Mutating a helical minibinder against a DUF2746 protein

The target was a DUF2746 domain-containing protein from Actinomycetota, possibly just one domain of it. The site was mostly helical, with leucines and isoleucines interspersed with arginines, and the binder was an 83-residue, two-helix miniprotein.

Target sequence: MEVVVVLALVAGGGLAYRWVRRRPGVPMKWQTSQSVAADLHRRMHRSLDRTRGTVSEARKRGVPTSGYEGLCDRLAATGRAIDDQLVLASQLPPEARHKVLQELRYRIADVEKTGERIGRAALEAATPLVGSIDDALHDINQRLDHHAEAINELRELGG

Starting binder: PSAEEEKARLEGIAFGIMPEAAGLIIETHDKIKELEKELEKVGKDSPEGKKLIKKIEMLKKKLMKLLPIFFDVEIIYAYLINN

Predicted starting complex, target first:
Amino acid sequence: MEVVVVLALVAGGGLAYRWVRRRPGVPMKWQTSQSVAADLHRRMHRSLDRTRGTVSEARKRGVPTSGYEGLCDRLAATGRAIDDQLVLASQLPPEARHKVLQELRYRIADVEKTGERIGRAALEAATPLVGSIDDALHDINQRLDHHAEAINELRELGG
Amino acid sequence: PSAEEEKARLEGIAFGIMPEAAGLIIETHDKIKELEKELEKVGKDSPEGKKLIKKIEMLKKKLMKLLPIFFDVEIIYAYLINN
């Protein structure tokens, strides 16, 4: 089982239970709604669609993309969990709704950034100009250093 | 150090970070659920409940910072093993 799939369910904060039991029939209404929840829904799914399109483009260029397609599937699962939270949030009184939507805005932004990184990685793998591999490895080294440091700081946070 | 040697080194680092981040995410989520159960027992308007709410909010922020880290490391690892 992919750790990403487990984390998507865990990050949903109990949404897995509601995901299994509920089949909301209202996503199409959000195609034209002006609510904040509908706007976040459309924004997130446009980003997910763009990511999958980018990975598909890399595949057309001959890159083996099964790893990237798997990441897209896991990100889409995260997006579906967020959709369930958006539906629940839209049913709350305004004060409670605002707090939940603010948290969901952060999760959606992370989904968008993750999707952009998936697409970039797939296209970089497809680029014939591999002469920049040393630059890519340098960038990756910097990112991994940052992530390791951030994990250490976050481990200390909240004890 | 050749590009191949550096790639292998970075693969090892990414492979180590992924389970570390995943473990911290699961631990943080489990703690949030524990505190939410405790909050229902003591009530959100009690002094204990107000402290729990503050801790839960901090842990939710921690979780939201951990998720992008885990995904980016996973993307890095996929890039390294495919190139």

All structures and outcomes here were predicted by computation, and none was checked by experiment. Each variant was made from, and compared with, the best design so far, called the incumbent.

1. Predicted affinity after M64Y+L67Q+F71W+E74Q stood above that of the starting design. Binder Trp71 kept the phenylalanine's contacts with target Leu75 and Thr114 and also reached Arg74. Binder Gln74 still lay against target Leu71 and added a hydrogen bond to that same arginine. Binder Tyr64 kept target Arg107 but lost Tyr106, while binder position 67 remained marginal. The larger ring and new hydrogen bond may both have helped, though neither was tested alone. All four mutations were carried forward.

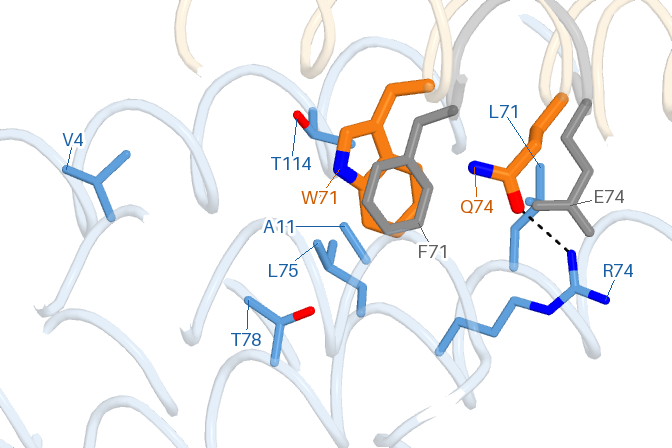
F71W and E74Q near target Leu71, Arg74, Leu75 and Thr114, with old side chains gray, new ones orange and target residues blue. Each close-up shows one of several predicted models, with close polar atoms joined by dashes; the text follows the consensus of the predictions, so the two can differ.

2. On this prediction, A14K+I17V+L24I+L63I made binding much weaker. In the incumbent, Ala14 and Ile17 rested on target Leu144 and Leu24 on target Arg155, while Leu63 had no consistent partner. The variant could not be placed reliably. A long, charged lysine might fit poorly where alanine met a leucine, but the other mutations could share the blame.

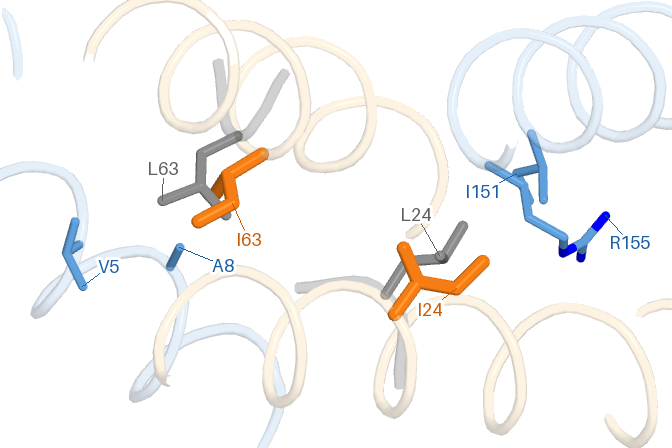
L24I and L63I overlaid on the earlier pose, with target Val5, Ala8, Ile151 and Arg155.

3. Introducing K65S+L66Q+Q67R+Y79R sharply lowered predicted affinity, and no dependable complex emerged. Binder Lys65 and Leu66 had both covered target Leu154, binder Tyr79 had met target Ala136 and Ile140, and binder Gln67 had only grazed the target. Plausibly, the mutations removed nonpolar cover while adding positive charge near an arginine-rich surface.

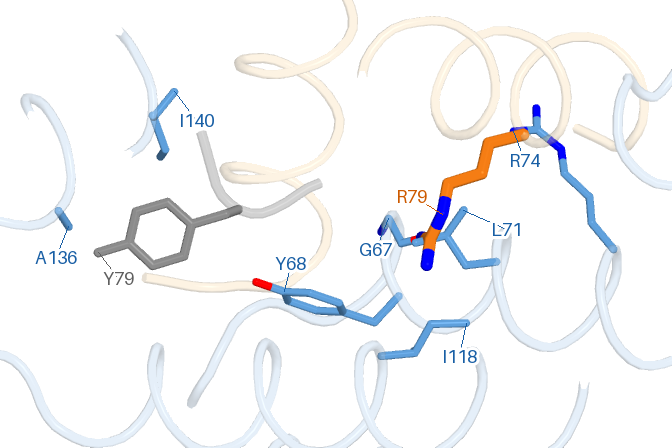
Y79R overlaid on the earlier pose, with target Tyr68, Ala136 and Ile140.

4. Modelled affinity after D72T fell far below the incumbent's. Binder Asp72, on the second helix, had formed salt bridges with target Arg117 and Arg143 and a hydrogen bond with His147. This single mutation left the binder without a convincing position, probably because neutral threonine could not replace a carboxylate between two arginines.

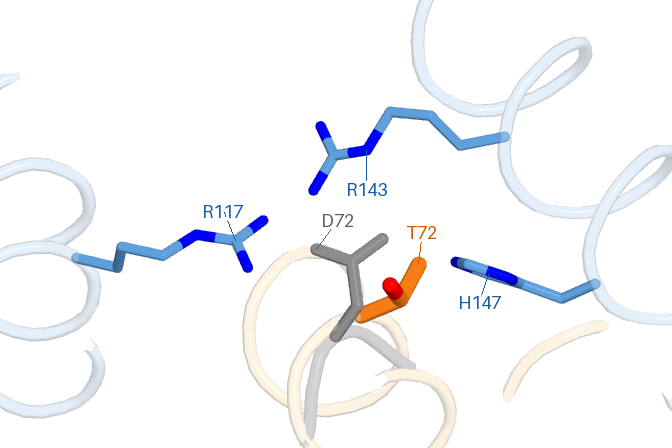
D72T overlaid on the earlier pose, with target Arg117, Arg143 and His147.

5. E6Y+I69M+I76F+I81M was predicted to weaken binding greatly. Binder Glu6 had touched target Leu137, binder Ile69 had met target His147 and Ile151, and binder Ile76 had nestled among target Ile140, Arg143 and Leu144. Binder Ile81 had lacked a regular partner. Phenylalanine may have been too bulky at position 76, but with no trustworthy pose that remained a guess.

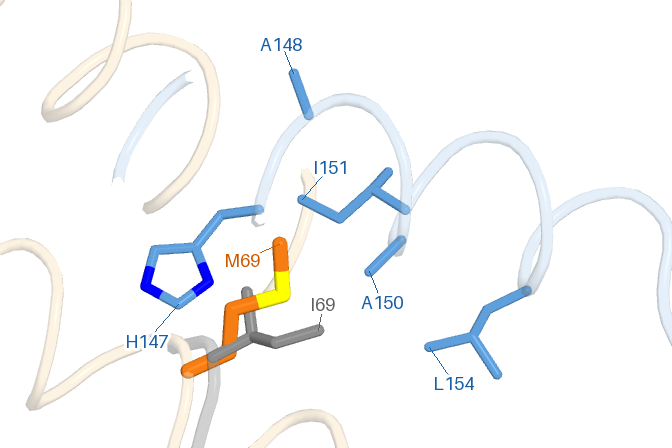
I69M overlaid on the earlier pose, with target His147, Ile151 and Leu154.

6. Introducing K60E raised predicted affinity. Binder Lys60 had made no lasting contact, whereas Glu60 formed a salt bridge with target Arg18, the likeliest source of the gain. Binder His29, Gln67 and Phe70 also picked up Ala11, Gly12 and Val5, respectively, in the target's hydrophobic N-terminal segment, although binder Val73 lost target Leu144. This became the incumbent.

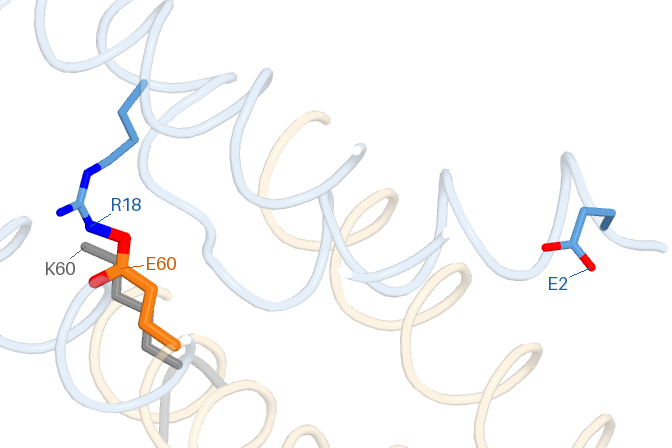
K60E with target Glu2 and Arg18.

7. Computed affinity after M58I+F70H stood about level with the incumbent's. Binder Ile58 kept the methionine's contact with target Leu157 but lost Gly158. Binder His70 gave up the phenylalanine's packing against target Val5, Ala8 and Leu9, and binder Ile25, Ile26 and His29 also lost contacts with that segment. Either those contacts were worth little, or gains at target Leu144 and Leu157 offset them. Neither mutation was kept.

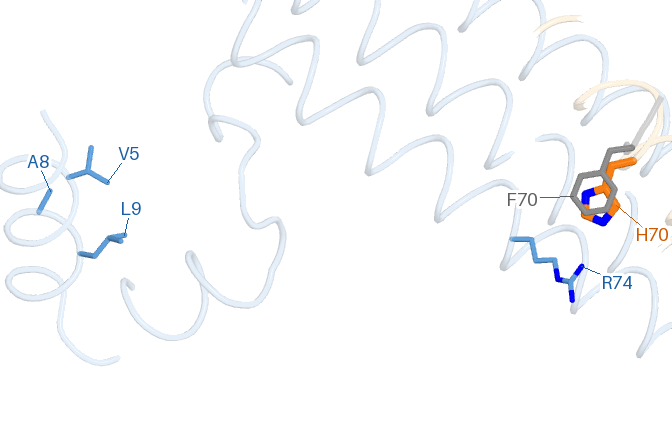
F70H with target Val5, Ala8, Leu9 and Arg74.

8. In the prediction, Q67L+W71F+D72E+Y79F made binding far weaker, leaving no reliable pose. Binder Glu72 preserved the charge, but its extra methylene may have misaligned it with target Arg117, Arg143 and His147. The variant also shrank the ring that had met target Leu9, Arg74, Leu75 and Thr114, and altered residues facing target Gly12 and Ile140, so no single cause could be assigned.

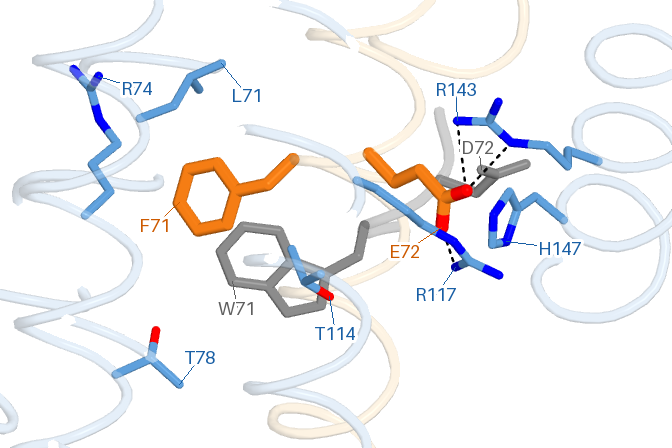
W71F and D72E with target Arg74, Thr114, Arg117, Arg143 and His147.

9. Introducing K65A greatly lowered modelled affinity. Binder Ala65 still touched target Leu154, as the lysine had. Binder Ile25, Ile26 and His29 lost contacts with the target's N-terminal segment, but that had also happened in variant 7 without a net cost. Lysine's long aliphatic stem may have covered the leucine better, although the contacts did not explain so large a drop.

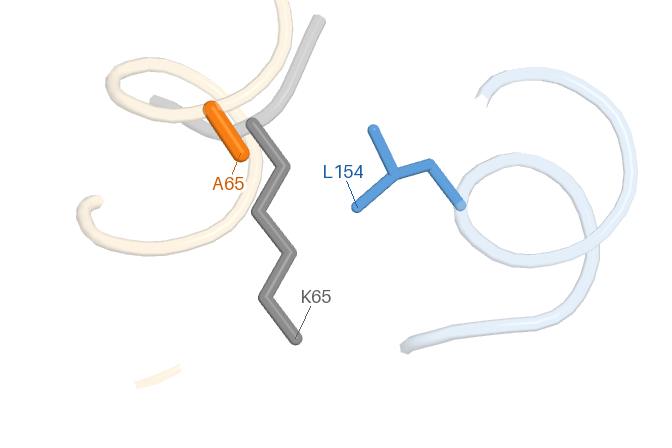
K65A with target Leu154.

10. Predicted affinity after I17R+F70H roughly matched the incumbent's. Binder Arg17 lay along target Ala148 and Ile151, where isoleucine had touched Leu144. Binder His70 merely brushed target Val6, giving up the phenylalanine's hydrophobic contacts, while binder Tyr64 gained a hydrogen bond to target Arg107. Gains and losses may have cancelled, and the incumbent stayed.

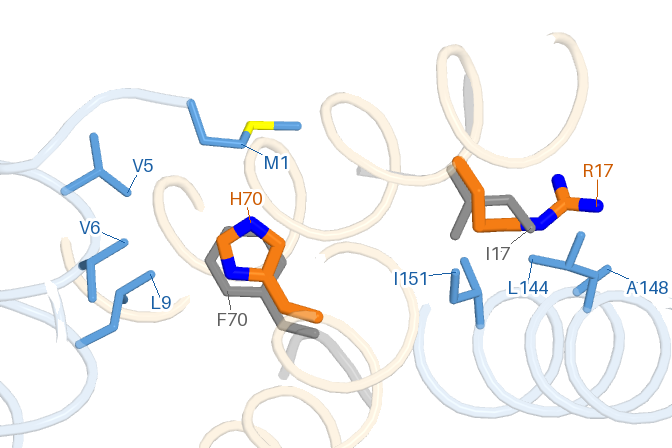
F70H and I17R with target Val5, Val6, Leu9, Leu144, Ala148 and Ile151.

11. E60K+Q74K was predicted to make binding weaker. Restoring binder Lys60 removed the salt bridge to target Arg18. Binder Lys74 still reached target Leu71, but replaced the glutamine's hydrogen bond to target Arg74 with a nearby like charge. Both changes looked electrostatically unfavorable, and the binder kept Glu60 and Gln74.

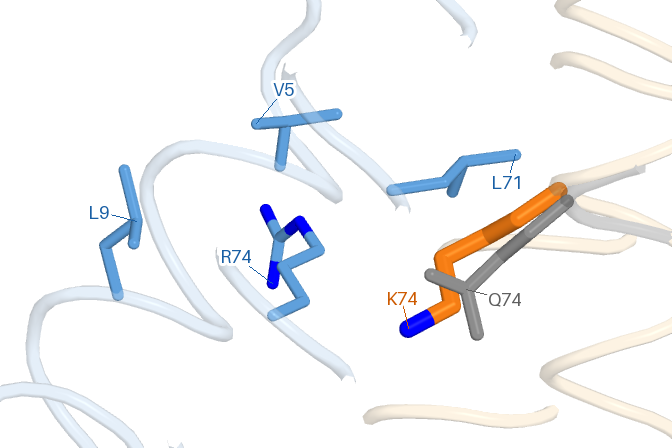
Q74K with target Val5, Leu9, Leu71 and Arg74.

12. Introducing E20L+L63M cut computed affinity steeply, and the binder shifted on the target. Binder Glu20 had formed a salt bridge with target Arg155, which leucine scarcely reached. Binder Met63 lost the leucine's faint contacts with target Ala11 and Gly12. Losing the charge pair seemed the likelier cause, though it was not isolated.

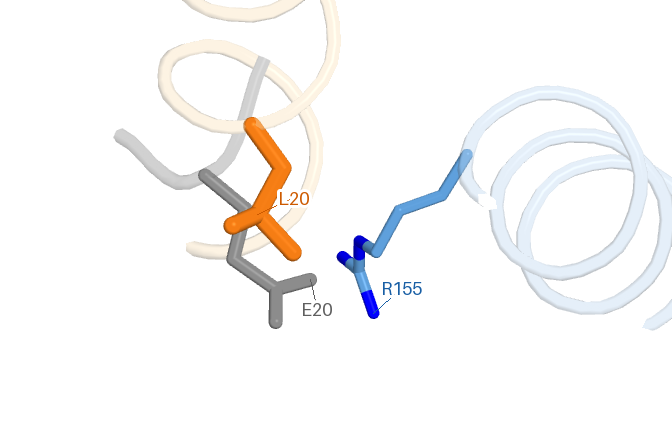
E20L with target Arg155.

13. Expected affinity after L10A+W71F stood far below the incumbent's. Binder Leu10 had fitted among target Leu137, Ile140, Asn141 and Leu144, a patch that alanine only skimmed. Binder Phe71 retained just a glancing contact with target Thr114. The binder moved, and a new salt bridge from its Arg9 to target Asp145 did not rescue it. The smaller side chains probably left hydrophobic surface uncovered beside both helices.

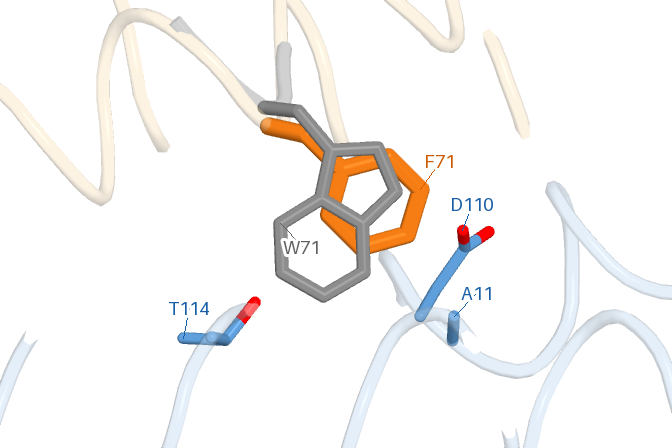
W71F with target Ala11, Asp110 and Thr114, the old binder overlaid on the new pose.

14. On this prediction, G16P+F70H made binding stronger. Neither glycine nor proline at binder position 16 had a consistent target partner, and binder His70 traded packing against target Val5, Ala8 and Leu9 for a light touch on Leu7. Binder Val73 regained target Leu144 as binder Ile17 lost it, and binder Asn82 hydrogen-bonded to the backbone of target Pro64. Since F70H had appeared in two ties, proline may have helped by reshaping the first helix, but it was never tested alone. Both mutations were carried forward.

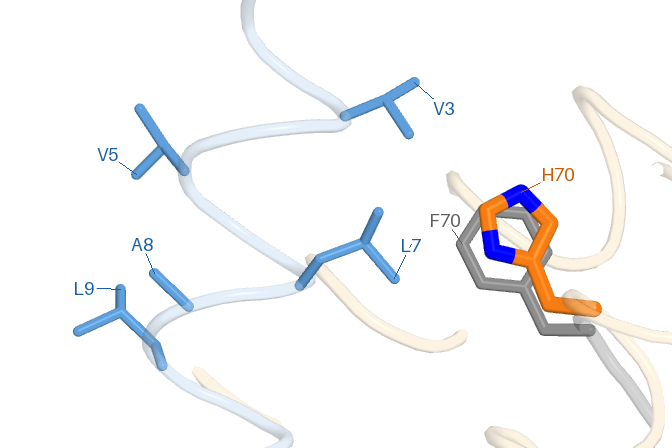
F70H with target Val5, Leu7, Ala8 and Leu9.

15. Introducing Y79V raised modelled affinity. Binder Tyr79 had contacted target Ala125, Ala136 and Ile140 and made a backbone hydrogen bond to target Tyr68. Valine instead rested against that tyrosine, and the pose shifted. Binder Tyr64 gained a hydrogen bond to target Glu103, while binder Asn82 lost its bond to target Pro64. The smaller side chain may have let the second helix settle more favorably. This became the incumbent.

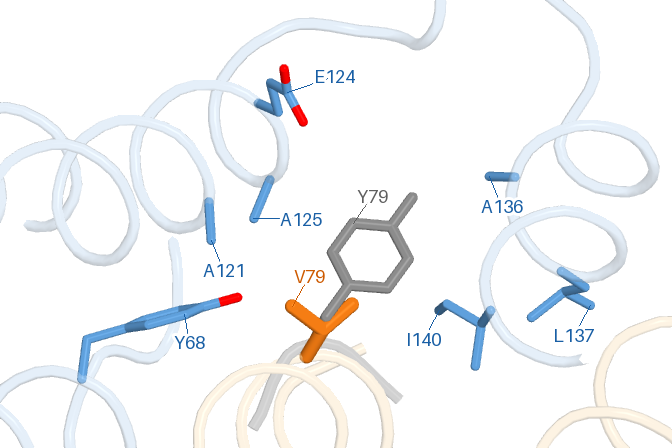
Y79V with target Tyr68, Ala125, Ala136 and Ile140.

16. Predicted affinity after R9I+I17P+D72E+N82D dropped far below the incumbent's, with no credible placement. Binder Arg9 had hydrogen-bonded to target Asn141, binder Asn82 had met target Tyr68, and binder Ile17 had been peripheral. Lengthening binder Asp72 may have disturbed its bonds to target Arg143 and His147, but consecutive prolines in the first helix were also suspect.

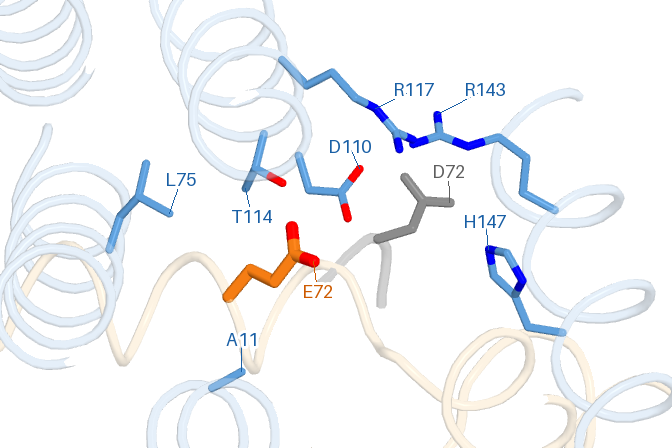
D72E overlaid on the earlier pose, with target Arg117, Arg143 and His147.

17. I13W+M58Y+L63V+N82I was predicted to make binding much weaker. Binder Ile13 had leaned on target Leu144, binder Met58 on target Leu157 and Gly158, and binder Asn82 on target Tyr68, while binder Leu63 had no stable contact. The new aromatic rings may have crowded the interface, but the pose was too uncertain to tell.

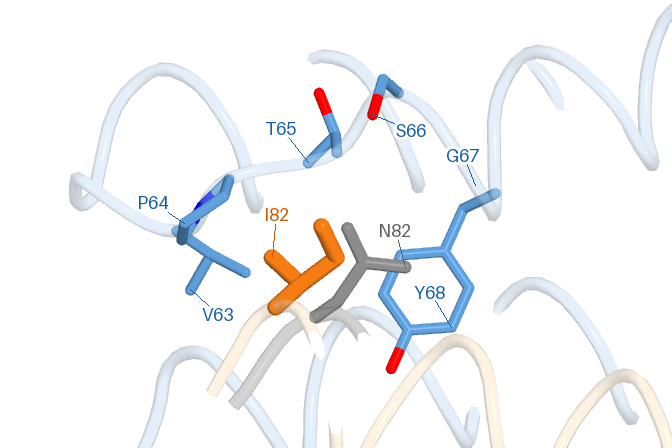
N82I overlaid on the earlier pose, with target Pro64, Thr65 and Tyr68.

The best design overall was variant 15, carrying G16P+K60E+M64Y+L67Q+F70H+F71W+E74Q+Y79V. It was predicted to bind far better than the starting design, and its interface was modelled with confidence.

Final binder: PSAEEEKARLEGIAFPIMPEAAGLIIETHDKIKELEKELEKVGKDSPEGKKLIKKIEMLEKKLYKLQPIHWDVQIIYAVLINN

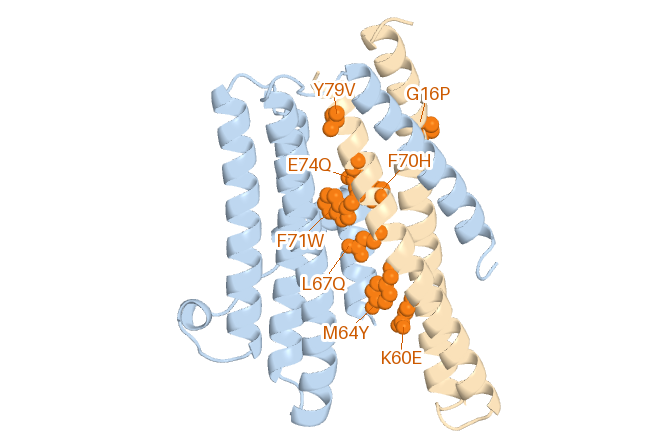
The whole final complex, with the target pale blue, the binder pale orange and side chains that differ from the start as orange spheres.

Overall, the predictions favored close nonpolar cover along the target's C-terminal helix. Binder Leu10, Ile13, Ala14, Val73 and Ile76 surrounded target Leu144, binder Ile69 met target Ile151, and binder Lys65 and Leu66 covered target Leu154. Elsewhere, the favored binder had a compact valine at 79 and a combination of tyrosine at 64, tryptophan at 71 and glutamine at 74.

They also favored acids facing the target's arginines. The clearest case was binder Asp72 beside target Arg143 and His147, with less direct support for binder Glu20 opposite target Arg155. Glutamate was preferred to lysine at binder position 60, although its salt bridge was absent from the final interface. Hydrophobic packing from binder position 70 appeared dispensable.

The predictions argued most directly against threonine at binder position 72 and alanine at 65. From combined mutations, they also cautioned against lengthening binder Asp72, shrinking binder Leu10 or Trp71, placing positive charge beside target Arg74, and crowding target Leu144 with bulky or charged side chains.